The target is a SnoaL-like domain-containing protein from the Terrabacteria group.

Target sequence: MTALDTITRYYDGCSTGDVELMVSTLDADVVHWFLAPNPGSAAVRGGEHLARYWRKVQAMIDARWVVDHCLAGDGEAVIEWTMYWTADGARVATRGAEWFTFSTDGLISEIRSYYQQRPETTELDGFPYAGRGYSVSG

Starting minibinder: MKLEIEVVREGGVIYANVKNLDTGETKRRALPISLFVSEKKPEKKVTVIVEIEEEIDFDEKQMSQLDEILLDIVDENGLLN

Computed backbone of the complex, before any changes:
Amino acid sequence: MTALDTITRYYDGCSTGDVELMVSTLDADVVHWFLAPNPGSAAVRGGEHLARYWRKVQAMIDARWVVDHCLAGDGEAVIEWTMYWTADGARVATRGAEWFTFSTDGLISEIRSYYQQRPETTELDGFPYAGRGYSVSG
Amino acid sequence: MKLEIEVVREGGVIYANVKNLDTGETKRRALPISLFVSEKKPEKKVTVIVEIEEEIDFDEKQMSQLDEILLDIVDENGLLN
């Protein structure tokens, strides 16, 4: 099972609210960090708690995560994602990056979440998403 | 244990002020769901009293165990709307 396979299964779980699928990819003591000084930057800890957290969030905002790019090696991975979610009746895309570390058993042990906080957009200015193989709808 | 939980939406942030009613200890926890809240939503507060079977220390590592309860309060009281 590659790092990308594990991460893909994790995001499939997040996108469907599948707690068992998410937990199967997570170390029991996983920590998910959020970017400071983001007002909501408190870490979420524990594999079962993180999975239940995302199930609740997914249901509240109708979220779907797509992994657009991944680089992995030496017990780490970094990915770029696009999250499609519903804000005030409109479907929006938020793009970000996350760093993953893995336990010796190949389970996700740490997630460091970076999102670009721009009220008008969360995208790189002028970057050709479609032409570079990134998702553009979901 | 018995908790008094005040959940606040203010300036695009949802956070909780959690008080252990047995000991008087208090702790503030900002919720990552805040990423999905418009800064323009008006202020809103909800206070509830919750009894849980677990004993949770008010340190960073154990406070995340309350997140499901906190998100239920957010959802049930319309704090994303």

All structures and binding effects here are computed rather than measured, and may be mistaken.

The first candidate carries D72Q, in the binder's second helix, where D72 forms a salt bridge with target K56. The edit appears to have no effect on predicted binding, and is not kept. Q72 hydrogen-bonds to K56, while binder D75 picks up a salt bridge to that lysine, which may offset the loss.

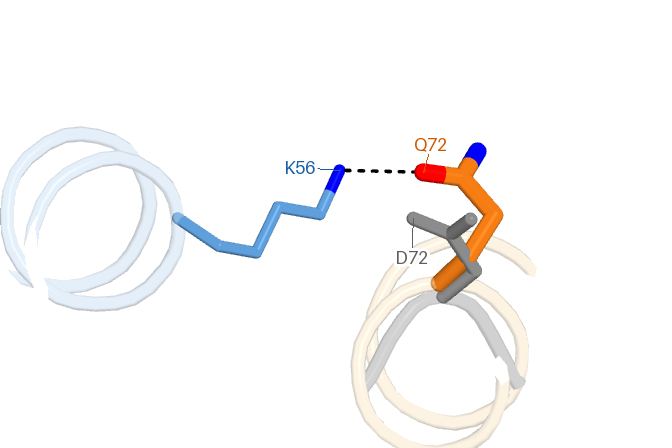
D72Q beside target K56, with the old side chain in gray, the new one in orange and the target in blue. Throughout, dashed lines are the polar contacts of just the one model drawn; the text goes by what most predictions agree on, which may be fewer bonds.

E68R reverses a charge in the same helix, where E68 lies against target R52 and K56 and forms salt bridges with R52 and R55. For this variant, the predicted strength of binding shrinks. No reliable pose emerges, but repulsion from those basic residues is a likely cause.

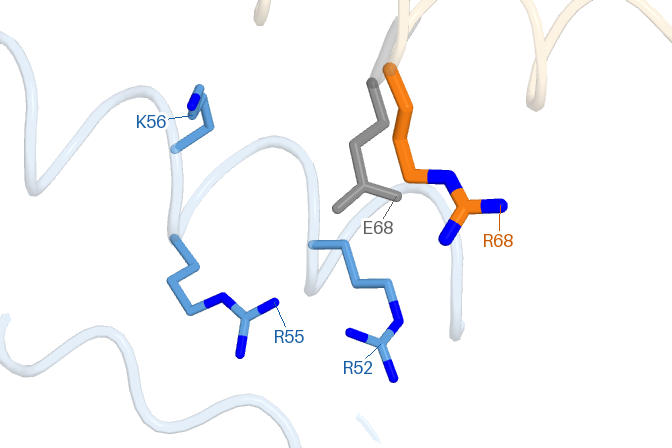
E68R with target R52, R55 and K56.

V74F enlarges a second-helix residue that touches target M60. Should the binder carry it, affinity is expected to fall. The new contacts are uncertain; the ring may be too bulky beside the methionine.

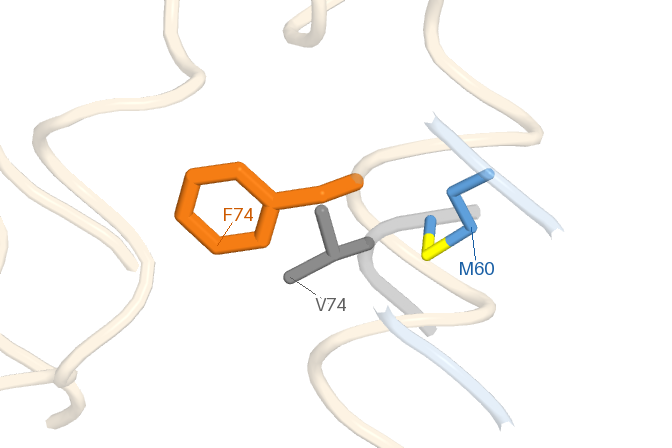
V74F with target M60.

D72N swaps the aspartate paired with target K56 for its amide. In a word, the prediction is neutral, so D72 stays. N72 hydrogen-bonds to K56 and binder D75 again supplies a salt bridge, suggesting that position 72 need not be charged.

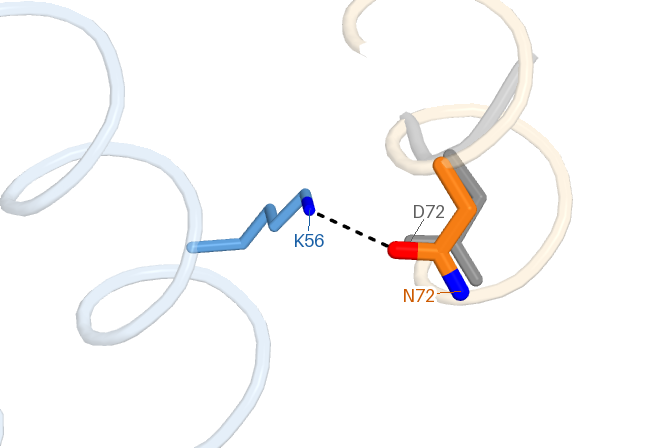
D72N with target K56.

R29F replaces an arginine in the binder's third strand that hydrogen-bonds to the backbone of target A43. It appears to leave modelled binding about the same, and is set aside. F29 finds no lasting partner, while binder S64 and D67 gain hydrogen bonds to target R52 and H49, respectively. The original bond seems dispensable, or is compensated.

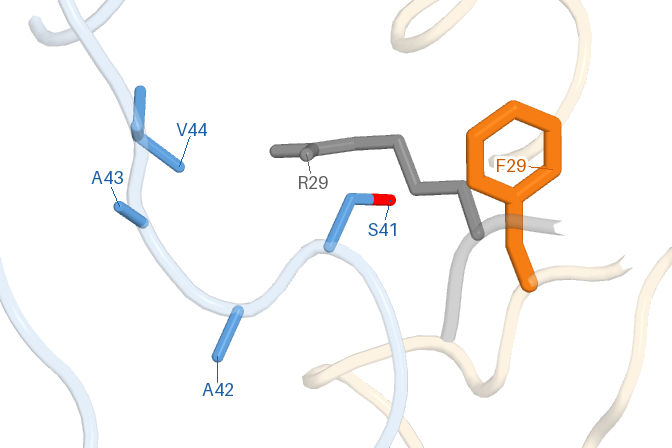
R29F with target S41, A42, A43 and V44.

F36W alters the binder's first helix, where F36 nestles against target I61, M83 and W85. For this variant, computed binding weakens. The tryptophan cannot be placed with confidence, and may be too large for this hydrophobic pocket.

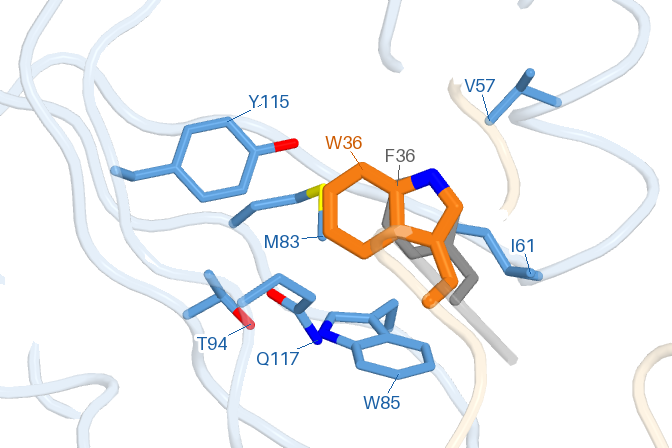
F36W with target residues including I61, M83 and W85.

I33V shortens a first-helix residue that touches target V57 and hydrogen-bonds through its backbone to target Y53. With this edit, affinity is predicted to drop. There is no dependable structure to inspect, though losing a methyl group plausibly loosens the packing.

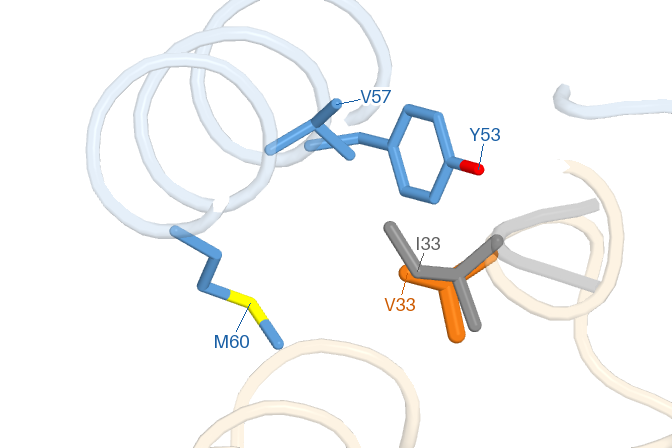
I33V with target Y53, V57 and M60.

E68F, still on the starting design, gives up the glutamate's salt bridges to target R52 and R55. Summed up in a word, the predicted result is better, and this becomes the best design so far. F68 rests against target H49, R52 and Y53, and binder D67 gains a hydrogen bond to H49. Packing against two rings and an arginine is probably worth more than salt bridges that compete with water.

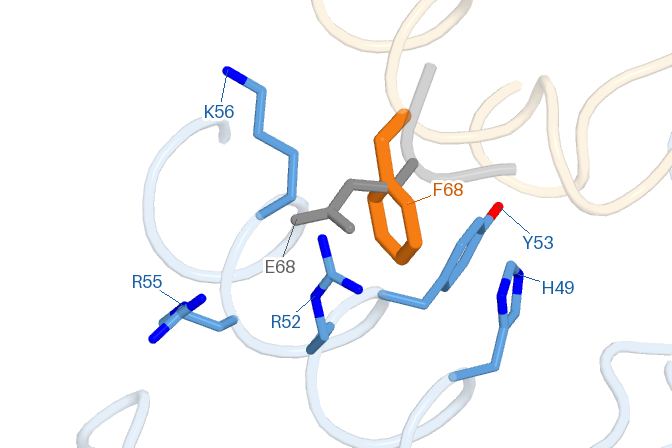
E68F with target H49, R52, Y53, R55 and K56.

F68Y adds a hydroxyl to the ring now lying against target H49, R52 and Y53. It appears to impair predicted binding severely relative to the best design so far. The pose is unresolved; the hydroxyl might clash, or be buried without a partner.

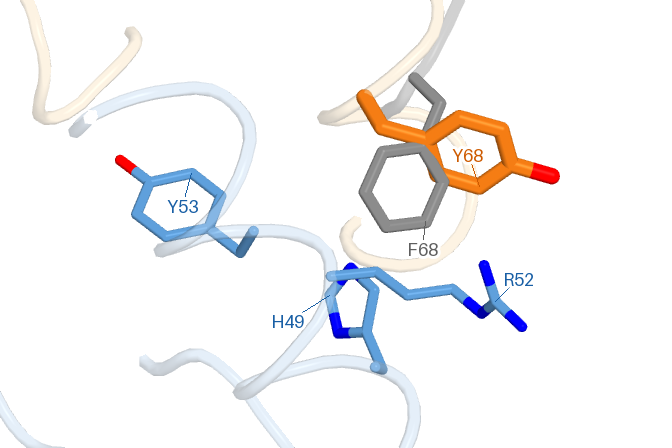
F68Y with target H49, R52 and Y53.

F68T trades the same ring, and its fit against target H49, R52 and Y53, for a small, branched, polar side chain. The modelled strength of binding shrinks sharply. No trustworthy pose results, and threonine is probably too short to cover this patch.

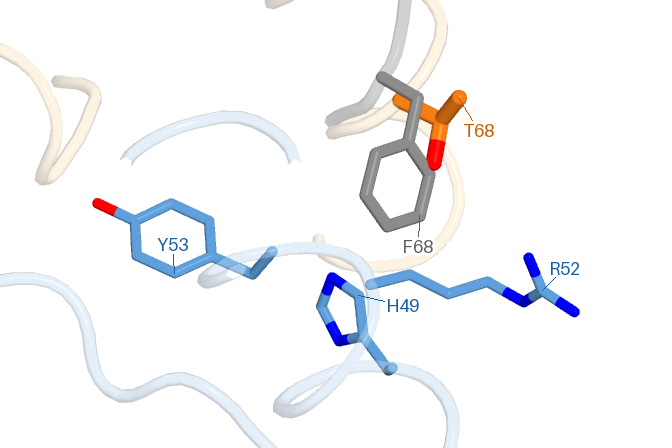
F68T with target H49, R52 and Y53.

I33E introduces a charge where the isoleucine, in the best design so far, touches target V57 and M60. Should the binder carry it, its expected affinity falls steeply. The glutamate's placement is uncertain, but shedding water to sit between nonpolar side chains would likely be costly.

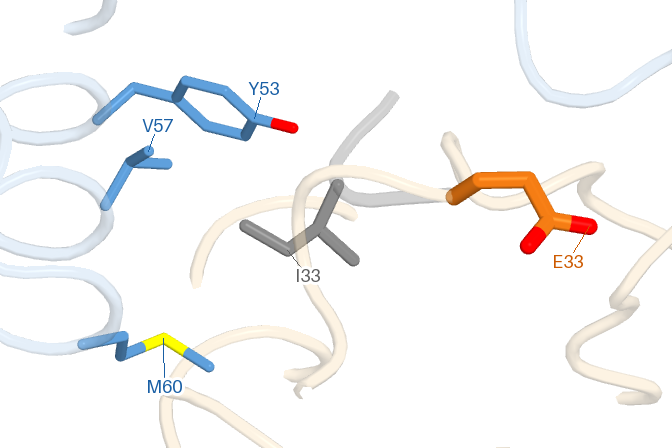
I33E laid onto the earlier design's pose, with target Y53, V57 and M60.

L80F changes a loop residue near the binder's C-terminus that leans on target M60. The one-word prediction is worse. F80 reaches both M60 and I61 of the target, so the contacts alone do not explain the decline.

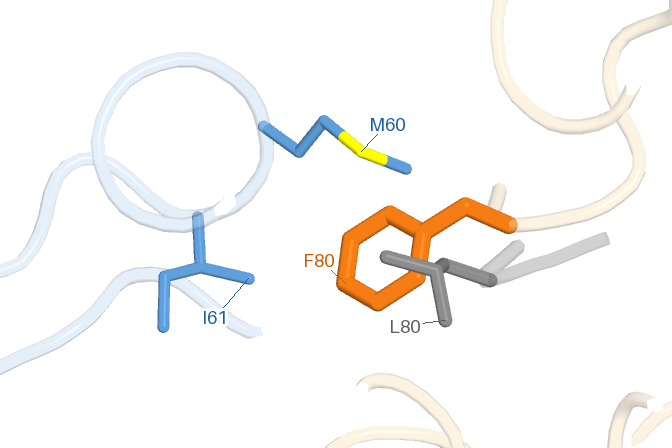
L80F with target M60 and I61.

F68S puts serine in place of the ring that meets target H49, R52 and Y53. It appears to do great harm to computed binding. The complex cannot be modelled reliably; as with threonine, lost packing is the likely reason.

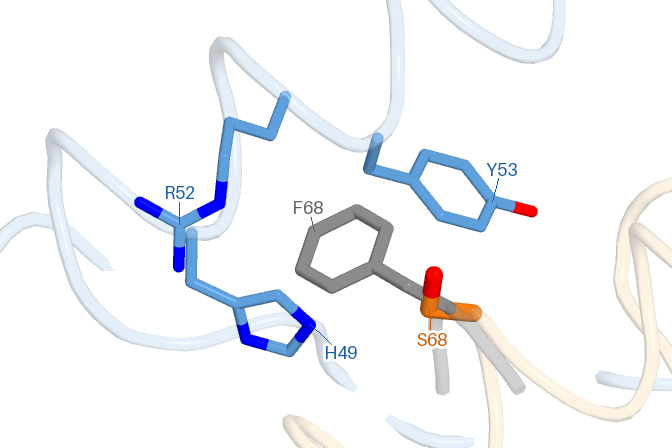
F68S with target H49, R52 and Y53.

D75Y replaces a second-helix aspartate that touches target K56 and M60 and forms a salt bridge with the lysine. For this variant, predicted binding weakens. Where the tyrosine would sit is unclear, and either the lost charge or the added bulk could be responsible.

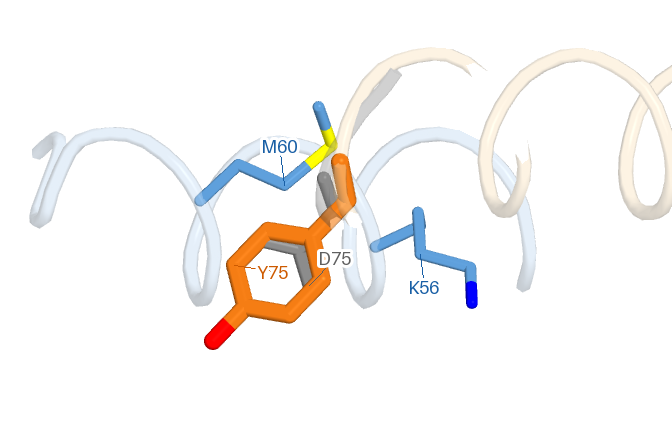
D75Y with target K56 and M60.

L80K exchanges the leucine beside target M60 for a flexible, charged residue. With it, affinity is expected to fall. K80 touches target M60 and I61, and binder L35 gains contact with target Q117. As with phenylalanine, a wider reach does not help, and the contacts offer no clear cause.

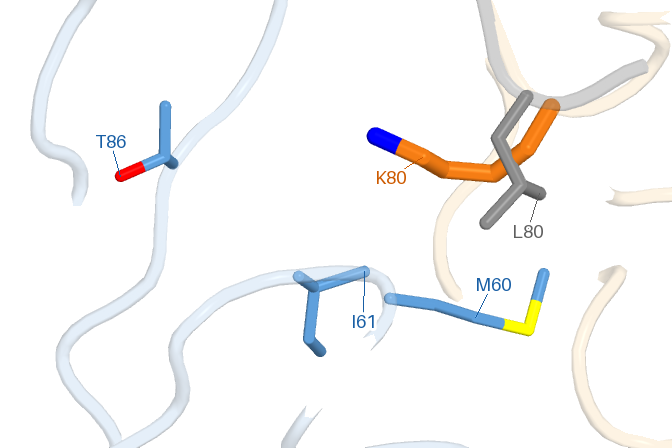
L80K with target M60, I61 and T86.

P32F replaces a first-helix proline that sits against target F34 and Y53. In short, the prediction is far better, and P32F joins E68F in the best design so far. F32 keeps both partners and adds target W54 and Y115. Binder S34 and L35 also meet target P39, and binder Q62 meets target A42. The ring probably fills an aromatic pocket that proline only partly occupies, though removing proline may also let the helix settle differently.

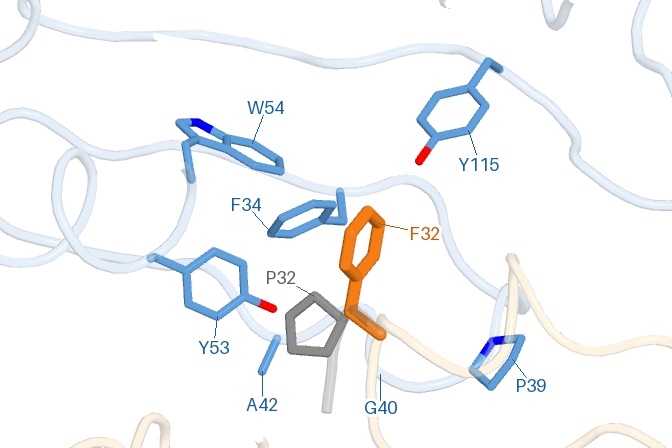
P32F with target residues including F34, Y53, W54 and Y115.

V74I adds a methyl group to the valine against target M60. It appears to impair predicted binding badly. I74 still touches M60, but binder E39 loses its salt bridge to target R118, and binder Q62 parts from target A42. Together with V74F, this suggests a tight spot where extra bulk shifts the binder.

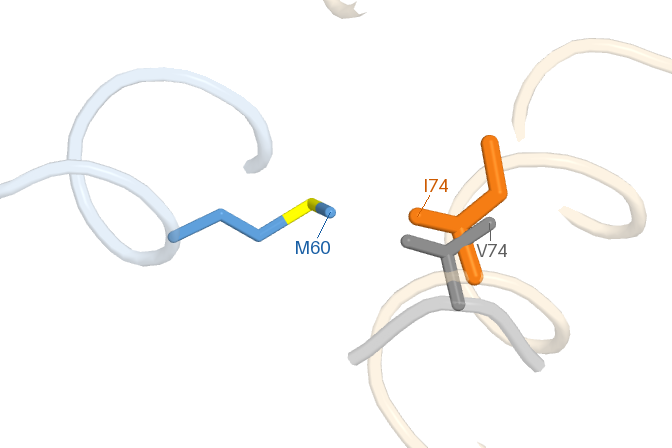
V74I with target M60.

F68L substitutes an aliphatic side chain for the ring on target H49, R52 and Y53. For this variant, the computed strength of binding shrinks. L68 touches the same residues, but binder D67 loses its hydrogen bond to H49, and binder E39 its salt bridge to target R118. Hydrophobicity alone seems not to match the fit of a flat ring.

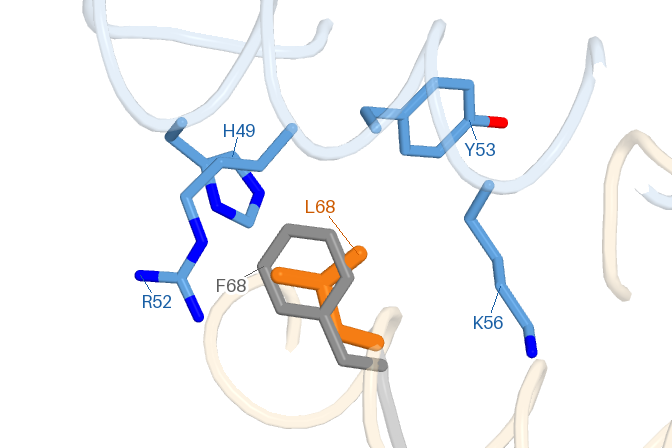
F68L with target H49, R52, Y53 and K56.

The best design overall carries P32F and E68F. It is predicted to bind far better than the starting design, with a confidently modelled interface.

Final sequence: MKLEIEVVREGGVIYANVKNLDTGETKRRALFISLFVSEKKPEKKVTVIVEIEEEIDFDEKQMSQLDFILLDIVDENGLLN

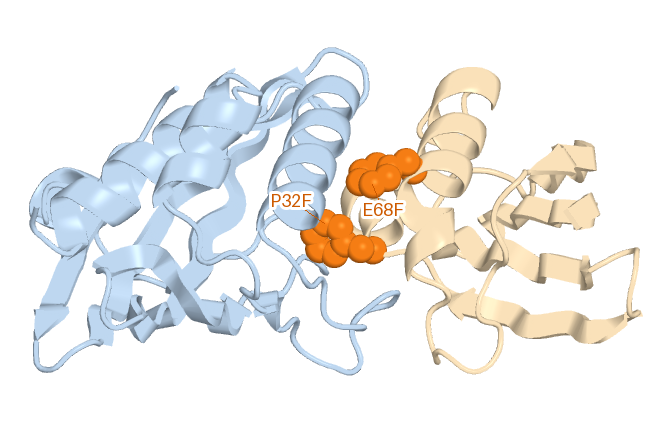
The final complex, with the target in pale blue, the binder in pale orange and the P32F and E68F side chains as orange spheres.

The predictions favor a binder that meets this target with closely fitted nonpolar side chains on both helices. Phenylalanine is the best residue tried at three binder positions: 32, among target F34, Y53, W54 and Y115; 36, against target I61, M83 and W85; and 68, on target H49, R52 and Y53. Around target M60, they favor keeping the binder's aliphatic I33, V74 and L80. Binder L35 and L71 also contribute packing, though neither is varied.

Polar contacts look more forgiving: binder position 72 accepts an amide with D75 available to pair with target K56, and binder R29 can give up its hydrogen bond. The predictions argue against extra bulk at binder positions 36 and 74, a shorter or acidic residue at 33, tyrosine at 75, and phenylalanine or lysine at 80. At 68 they disfavor arginine and leucine, and strongly disfavor a hydroxyl-bearing side chain, even one as close to phenylalanine as tyrosine.